# Nanobody design against the copper chaperone NosL

An aspartate in a loop of NosL, a copper chaperone from Flavobacterium, stood out at this site: the starting nanobody gathered the tip of its CDR2 around it. Nearby lay a hydrophobic patch and a lysine-bearing strand. All structures and binding effects described here, however plausible, were computed and not measured.

Target sequence: MRVLYRILLFFSFIFSLSCGSDKPQPIKLNIDSCDFCKMTISNPQFSCQIITDKGRCYKFDDLSCLLQYIRNTKIKAVYVSDYLNKNMISANDGFFVKHINFKSPMNGNIACFSNLKESKKYQSKLHTDVLNWKELTQIYKSY

Starting nanobody: QVQLQESGGGLVQPGGSLRLSCAASGTFTLSWSVGWYRQAPGKERELVASISIRGKTNYAESVEGRFTISRDNVKNTLYLQMNSLKPEDTAMYYCRDSDTDSWGQGTQVTVSS

This is the structural model for those sequences.
């Protein structure tokens, strides 16, 4: 009875940790690897992550890696680093710009901005578009 | 990654028209910024027109009103309709995908009587 209670409590604690998180998890630069391309995550301007329905976190060094990974995966949340301040934001609140000048680690070259005004500066300078998360995912679902 | 092939260039008289086409492999529909550039002999390569994934266009002042850029995402093709052509439009015309910094081989446009 006492040993059985300890095993049940330990198993319950582990199960609760697996189901509990919908907040962004820390990404350990120069330690964590991209779950798609397997390269070490070293540039905080482009790091990003997903949280699955089960609360598991998958981490990426480039938004292009994340977009390829989620094509066939149901996800609870997506977090992307702001290009300028490097803070992790919800992808649903992000403004996305793509251009070769961003020079992301896997050449996906998509930068995320939490501030619309900043994203529009890059849009004008680079002669391109600003997309929201819904639009971005719709474009990338085909491939 | 992206392979680009221009066509539609040629010799045309002043005031004439040409339509350039740029065929792309595979990923052209994902490119957010694509465009046409030109280079006349002895001059720098210059932007002629660009079009974004949402269809927003940008034109060099020298061609605005005469040239029209368009993209067909189903056919994976970029077009440049050139009307009211002038001798100063004579150049090698290049298709560019700015997302991948990919260039085509070019197609020659010569406007001469």
């Amino acid at each position: 009875m006492r040993v059985l209670y300890r095993i049940l409590l330990f198993f319950s604690f582990i199960f609760s940790l697996s189901c509990g998180s919908d907040k962004p998890q820390p990404i350990k630069l120069n330690i964590d690897s991209c779950d798609f391309c397997k390269m070490t995550i070293s540039n905080p301007q482009f790091s990003c992550q997903i949280i699955t329905d089960k609360g598991r976190c998958y981490k990426f060094d480039d938004l292009s890696c994340l977009l390829q990974y989620i094509r066939n995966t149901k996800i609870k949340a997506v977090y992307v680093s702001d290009y300028l301040n490097k803070n992790m934001i919800s992808a649903n609140d992000g403004f996305f710009v793509k251009h070769i000048n961003f020079k992301s680690p896997m050449n996906g070259n998509i930068a995320c901005f939490s501030n619309l005004k900043e994203s529009k500066k890059y849009q004008s300078k680079l002669h391109t578009d600003v997309l929201n998360w819904k639009e971005l995912t719709q474009i990338y679902k085909s491939y | 990654q992206v392979q680009l092939q221009e066509s539609g260039g040629g010799l045309v008289q002043p005031g004439g028209s040409l339509r350039l086409s740029c065929a792309a492999s595979g990923t052209f529909t994902l490119s957010w910024s694509v465009g046409w550039y030109r280079q006349a002999p002895g001059k720098e390569r210059e932007l002629v027109a660009s079009i974004s994934i949402r269809g927003k266009t940008n034109y060099a002042e020298s061609v605005e009103g005469r040239f029209t850029i368009s993209r067909d995402n189903v056919k994976n093709t970029l077009y440049l309709q050139m009307n009211s052509l002038k001798p100063e439009d004579t150049a090698m015309y290049y298709c560019r995908d700015s997302d991948t910094d990919s260039w085509g081989q070019g197609t020659q446009v010569t406007v001469s009587s």

Residues are numbered sequentially along each chain, without an antibody numbering scheme. Substitutions were always in the binder, and each round was compared with the incumbent, the best design up to then.

## Round 1

W32→K in CDR1 was paired with R54→Y in CDR2. W32 had lain against target F96, V97, K98, L131 and L136, while R54 had contacted D129 and L131 and formed a salt bridge with E135. Predicted affinity fell sharply. Neither new residue could be placed reliably. Putting a charge into a largely hydrophobic patch was a likely cause, though the tyrosine may have contributed.

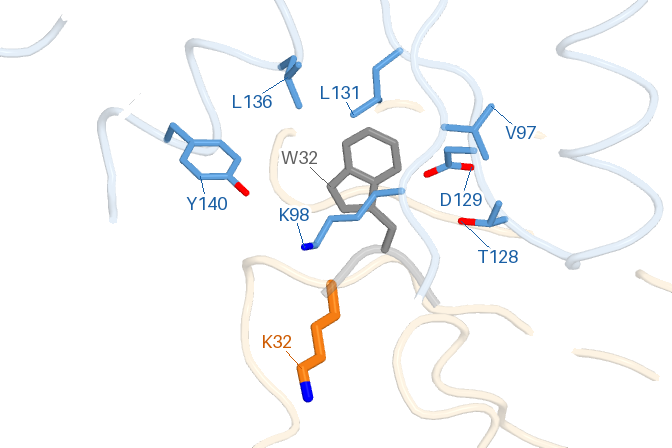
W32→K near target V97, K98, L131 and L136, with the old side chain gray, the new one orange and target residues blue. Dashes in these pictures mark polar contacts in a single prediction; the text follows the consensus of the predictions, so the two can differ.

## Round 2

N58→S altered a CDR2 hydrogen bond partner of target H127, and S98→A a CDR3 residue that only grazed H99 and I100. The pair was predicted to be harmless but no help, and the incumbent stayed. S58 made no lasting contact and A98 remained peripheral, suggesting that the bond to H127 was dispensable.

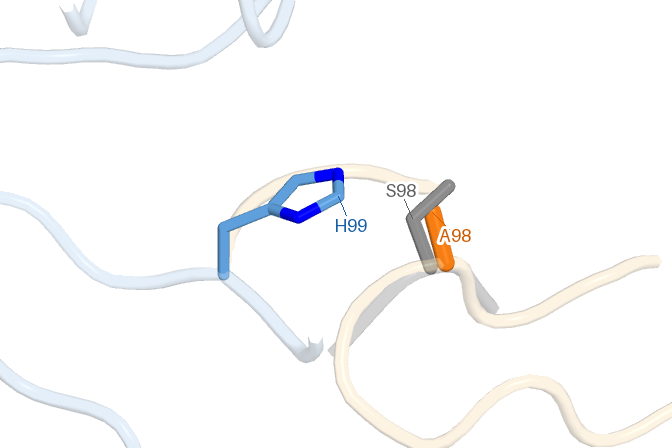
S98→A beside target H99.

## Round 3

L30→F changed a CDR1 residue resting on target I139, and R54→L removed the arginine that engaged D129, L131 and E135. Together they were predicted to improve binding greatly, and both were carried forward.

F30 met target Y143, and L54 lay against E135 and I139. Elsewhere, binder K56 gained a salt bridge with D129, and R96 gained hydrogen bonds to the backbone of L126 and H127. Leucine plausibly suited the nonpolar face of the helix, but neither substitution could be credited alone.

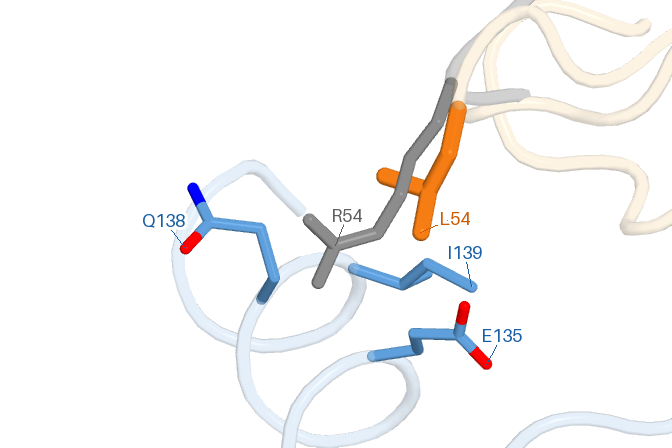
R54→L near target E135, Q138 and I139, with the old binder laid onto the new pose.

## Round 4

K56→R exchanged one positive CDR2 side chain for another. In the incumbent, the lysine formed salt bridges with target D129 and E135. The arginine design scored above it and took its place. R56 kept both bridges and added a hydrogen bond to the backbone of V130, probably because its broad guanidinium group can donate in several directions at once.

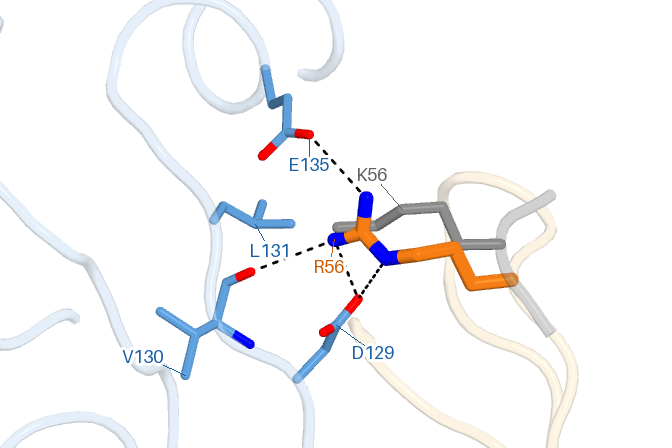
K56→R among target D129, V130, L131 and E135.

## Round 5

D99→R reversed a charge in CDR3. The aspartate had rested against target K98, formed a salt bridge with it and shared a backbone hydrogen bond with I100. This substitution was predicted to be very harmful. No dependable position emerged for R99, consistent with repulsion from K98 replacing an attraction.

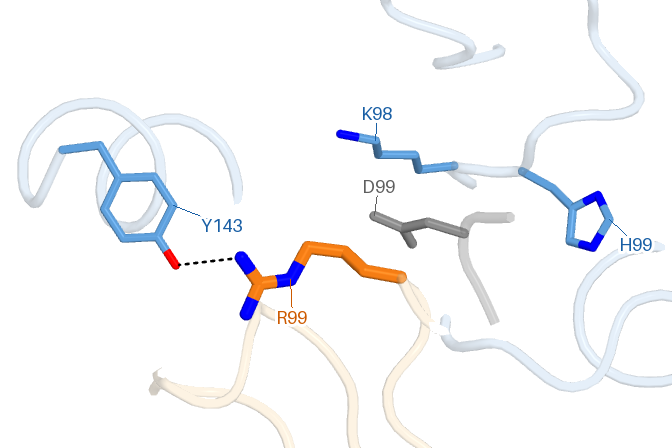
D99→R near target K98, H99 and Y143.

## Round 6

S52→N enlarged a CDR2 residue that touched and hydrogen-bonded to target D129. The result was inferior by the score. N52 kept those contacts and binder R96 reached H127, but L54 lost L131 and R56 lost its bond to V130. The larger amide may have nudged its neighbours out of place.

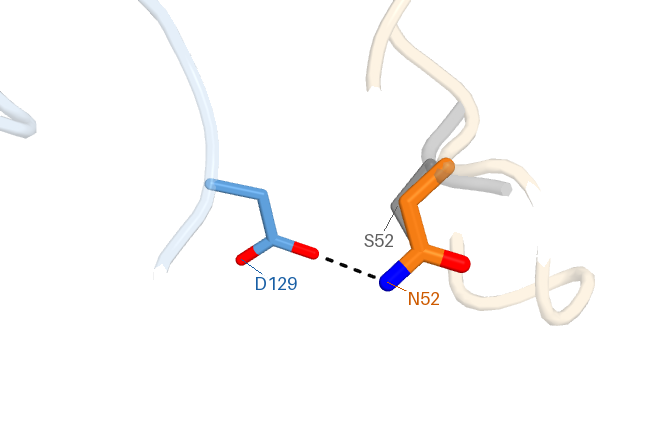
S52→N beside target D129.

## Round 7

D101→G removed a CDR3 side chain that had leaned on target H99. Predicted affinity dropped steeply. G101 only brushed I100, and the binder shifted. It gained contacts along target H127 to D129, but W32 lost I110, L54 lost E135 and R56 lost V130. The aspartate seemed to help hold the whole pose, although glycine's flexibility could also have mattered.

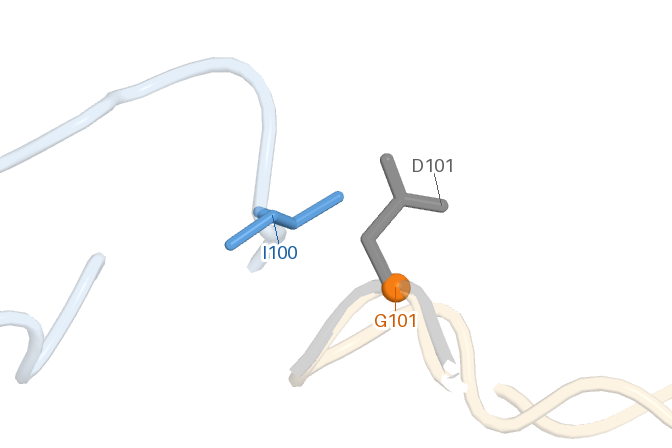
D101→G near target I100, with the old binder laid onto the new pose.

## Round 8

T29→P altered a CDR1 residue with no persistent target contact, while D99→F replaced the salt-bridge partner of target K98. The design scored far below the incumbent. P29 stayed clear of the target. F99 still touched K98 and kept the backbone bond to I100, but could not pair with the charge. That loss was a likely cost, perhaps compounded by proline constraining CDR1.

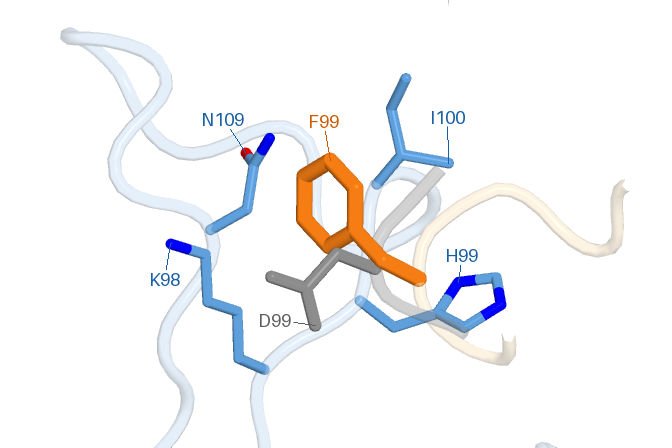
D99→F near target K98, H99, I100 and N109.

## Round 9

S33→F in CDR1 and S98→T in CDR3 enlarged two serines that touched target T128 in the incumbent, S98 also through a hydrogen bond. They were predicted to impair binding severely. F33 spread across H127, T128 and D129, while T98 touched H127 and made a backbone bond to H99. The hydrogen bond to T128 was gone, and the added bulk may have crowded this loop.

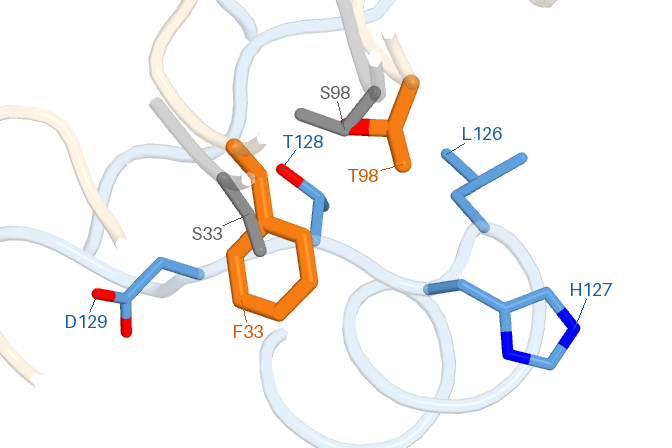
S98→T and S33→F near target L126, H127, T128 and D129.

## Round 10

F30→L restored the starting residue where phenylalanine now only skimmed target Y143, and S98→F replaced the serine bonded to T128. By the score, the pair was far inferior.

The pose moved. L30 reached target K98, Y140 and Y143, and binder F28 reached Q68, Y140 and Y143, but F98 hardly met the target. R56 lost both V130 and its E135 salt bridge, and S52 loosened on D129. The gains in CDR1 apparently did not offset the losses in CDR2 and CDR3.

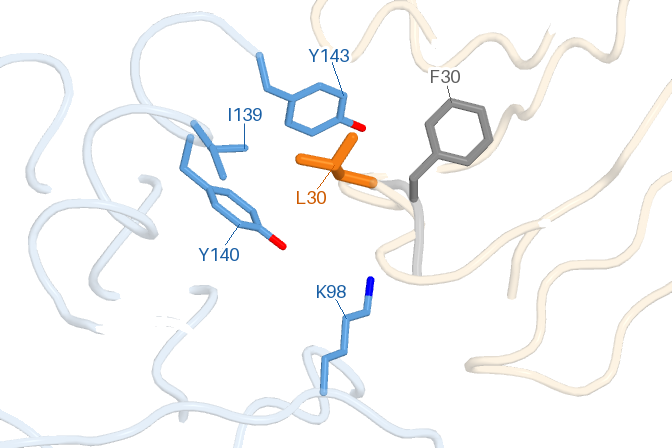
F30→L near target K98, I139, Y140 and Y143, with the old binder laid onto the new pose.

## Round 11

W32→F shrank the ring covering target F96, V97, K98, I110, L131 and L136, and S98→G removed the hydroxyl bonded to T128. Predicted affinity fell. F32 reached D129 but no longer F96 or I110, G98 made only glancing contacts, and binder D101 left H99. Incomplete filling of the patch and the missing hydrogen bond could each have outweighed new contacts from binder T29 and F30.

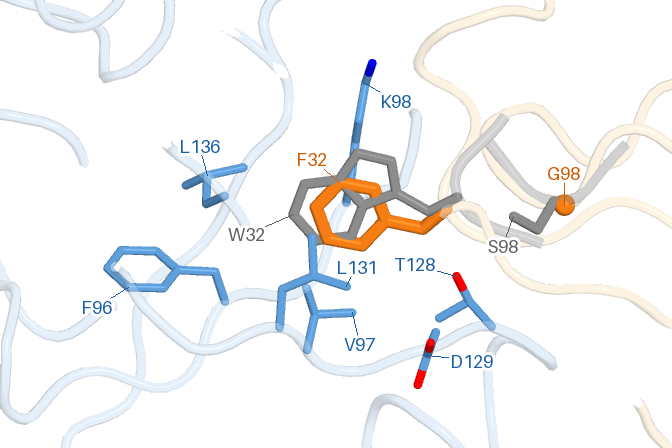
W32→F and S98→G, with target F96, V97, K98, T128, D129, L131 and L136.

## Round 12

W32→M replaced the tryptophan on the hydrophobic patch, and L54→F the leucine against target L131, E135 and I139. The combination was predicted to be strongly harmful. M32 touched only K98, D129 and L131, whereas F54 kept the leucine's partners and added Q138. The uncovered patch looked the likelier cause, but the extra bulk at 54 could not be excluded.

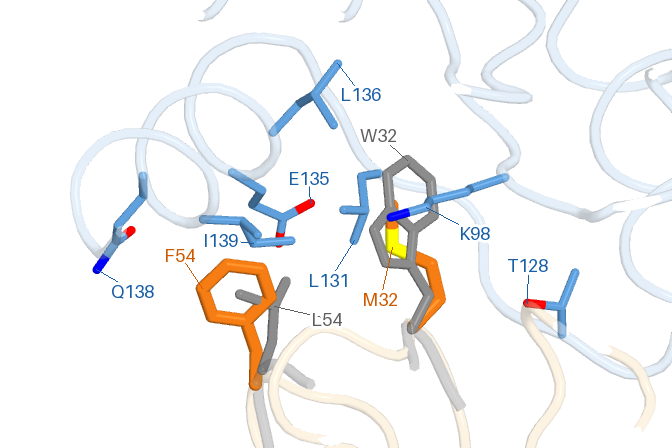
W32→M and L54→F near target K98, L131, E135, L136, Q138 and I139.

## Round 13

R96→L and D99→P removed two CDR3 charges. R96 had hydrogen-bonded to the backbone of target L126 and H127, and D99 had paired with K98. This variant scored well below the incumbent. L96 lost steady contact, and P99 kept the backbone bond to I100 without the salt bridge. Binder S98 traded T128 for H99 and H127. Losing polar anchors on both sides of the loop probably explained the result.

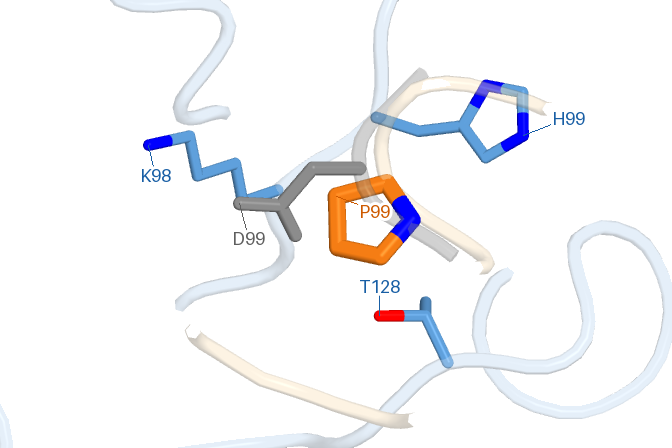
D99→P near target K98, H99 and T128.

## Round 14

T29→V changed the CDR1 residue that stood clear of the target, and S98→D put a charge where serine had bonded to target T128. A large fall in predicted affinity followed. V29 remained out of contact, D98 only grazed H99 and I100, and the binder shifted. New backbone bonds to T128 and D129 came with the loss of side-chain contacts to I110, E135 and V130. A carboxylate may have fitted poorly in the serine's place.

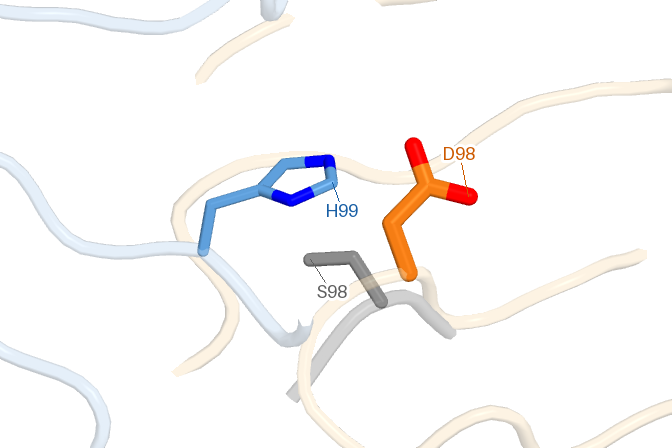
S98→D near target H99, with the old binder laid onto the new pose.

## Round 15

S52→Q lengthened the residue hydrogen-bonded to target D129, and D99→E the one engaging K98 and I100. The pair was predicted to impair binding markedly. Q52 touched D129 and L131 without the hydrogen bond, and binder L54 lost L131. E99 kept the salt bridge but not the backbone bond to I100. Both positions appeared sensitive to length, even with polarity preserved.

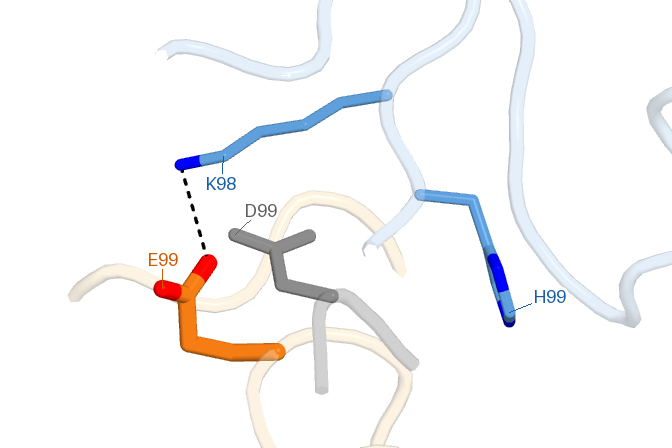
D99→E beside target K98 and H99.

## Round 16

F30→K replaced the ring that skimmed target Y143, and I53→V trimmed a CDR2 residue lying on I139. The design was superior by the score and became the incumbent. K30 settled against Y143, and V53 kept I139. Lysine's flexible chain may have fitted the tyrosine better while leaving its charge in solvent, but the two effects were not separated.

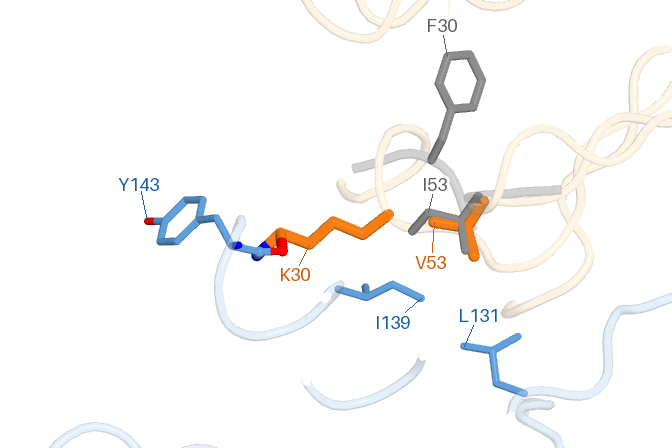
I53→V and F30→K near target L131, I139 and Y143.

## Round 17

D99→E again lengthened the partner of target K98, this time with T100→V at a CDR3 residue that lightly touched target I100. Predicted affinity declined. E99 kept all the aspartate's contacts, and V100 sat more firmly on I100. However, binder R96 lost its bonds to L126 and H127, and S98 exchanged T128 for H99 and H127. A rearranged CDR3 probably cost more than the new contacts returned.

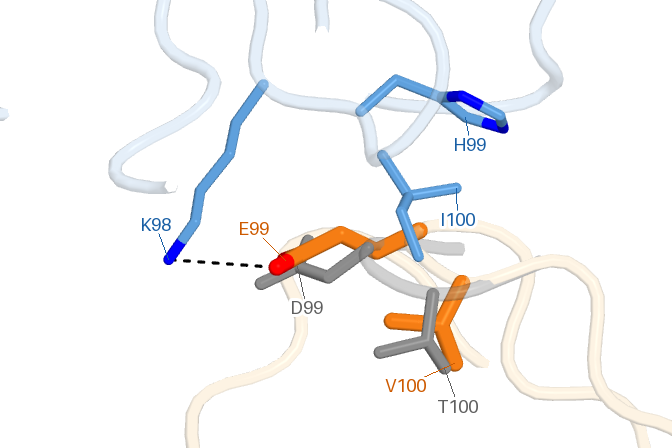
D99→E and T100→V near target K98, H99 and I100.

## Round 18

L54→Y enlarged the residue on target L131 and E135, while D101→S shortened the one on H99. The outcome was far inferior by the score. Y54 added I139 and a hydrogen bond to the backbone of E135, and binder Y37 reached H127, but S101 barely met H99 and I100. The weakened H99 contact echoed round 7, although the tyrosine could have shared the blame.

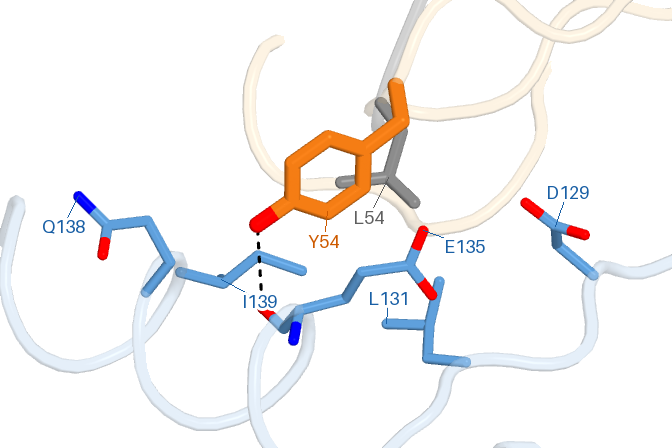
L54→Y among target D129, L131, E135, Q138 and I139.

## The final design

The best design came from round 16 and carried L30→K, I53→V, R54→L and K56→R relative to the start. It was predicted to bind far better than the starting nanobody, with a confidently modelled interface.

Final nanobody: QVQLQESGGGLVQPGGSLRLSCAASGTFTKSWSVGWYRQAPGKERELVASISVLGRTNYAESVEGRFTISRDNVKNTLYLQMNSLKPEDTAMYYCRDSDTDSWGQGTQVTVSS

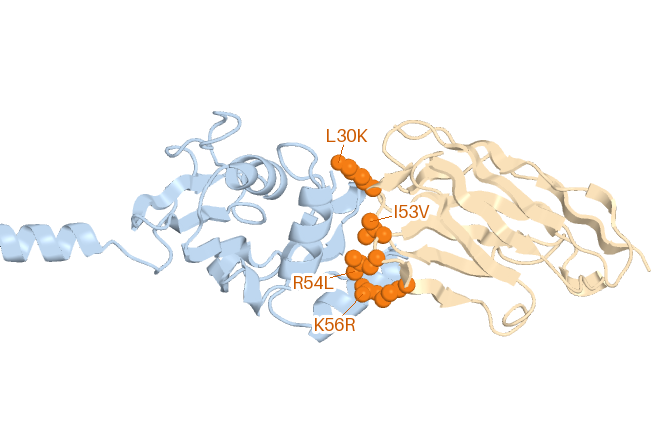
The final complex, with the target pale blue, the binder pale orange and side chains that differ from the start as orange spheres.

## What the target wants

The predictions favored tryptophan at binder 32, covering target F96, V97, K98, I110, L131 and L136. In CDR2 they favored a small serine at 52 against D129, arginine at 56 linking D129, E135 and the V130 backbone, and modest aliphatic residues at 53 and 54 against I139, L131 and E135. Lysine at 30 suited the edge at Y143.

In CDR3, the favored residues were polar: R96 for the L126 and H127 backbone, S98 for T128, D99 for K98 and I100, and D101 for H99. Binder S33 also sat against T128.

Single substitutions argued against a positive charge at 99, asparagine at 52 and glycine at 101. Paired ones suggested, less firmly, avoiding smaller residues at 32, aromatics at 33 and 54, bulk or charge at 98, and even glutamate at 99. Added contacts tended not to help predicted binding when they came at the expense of these anchors.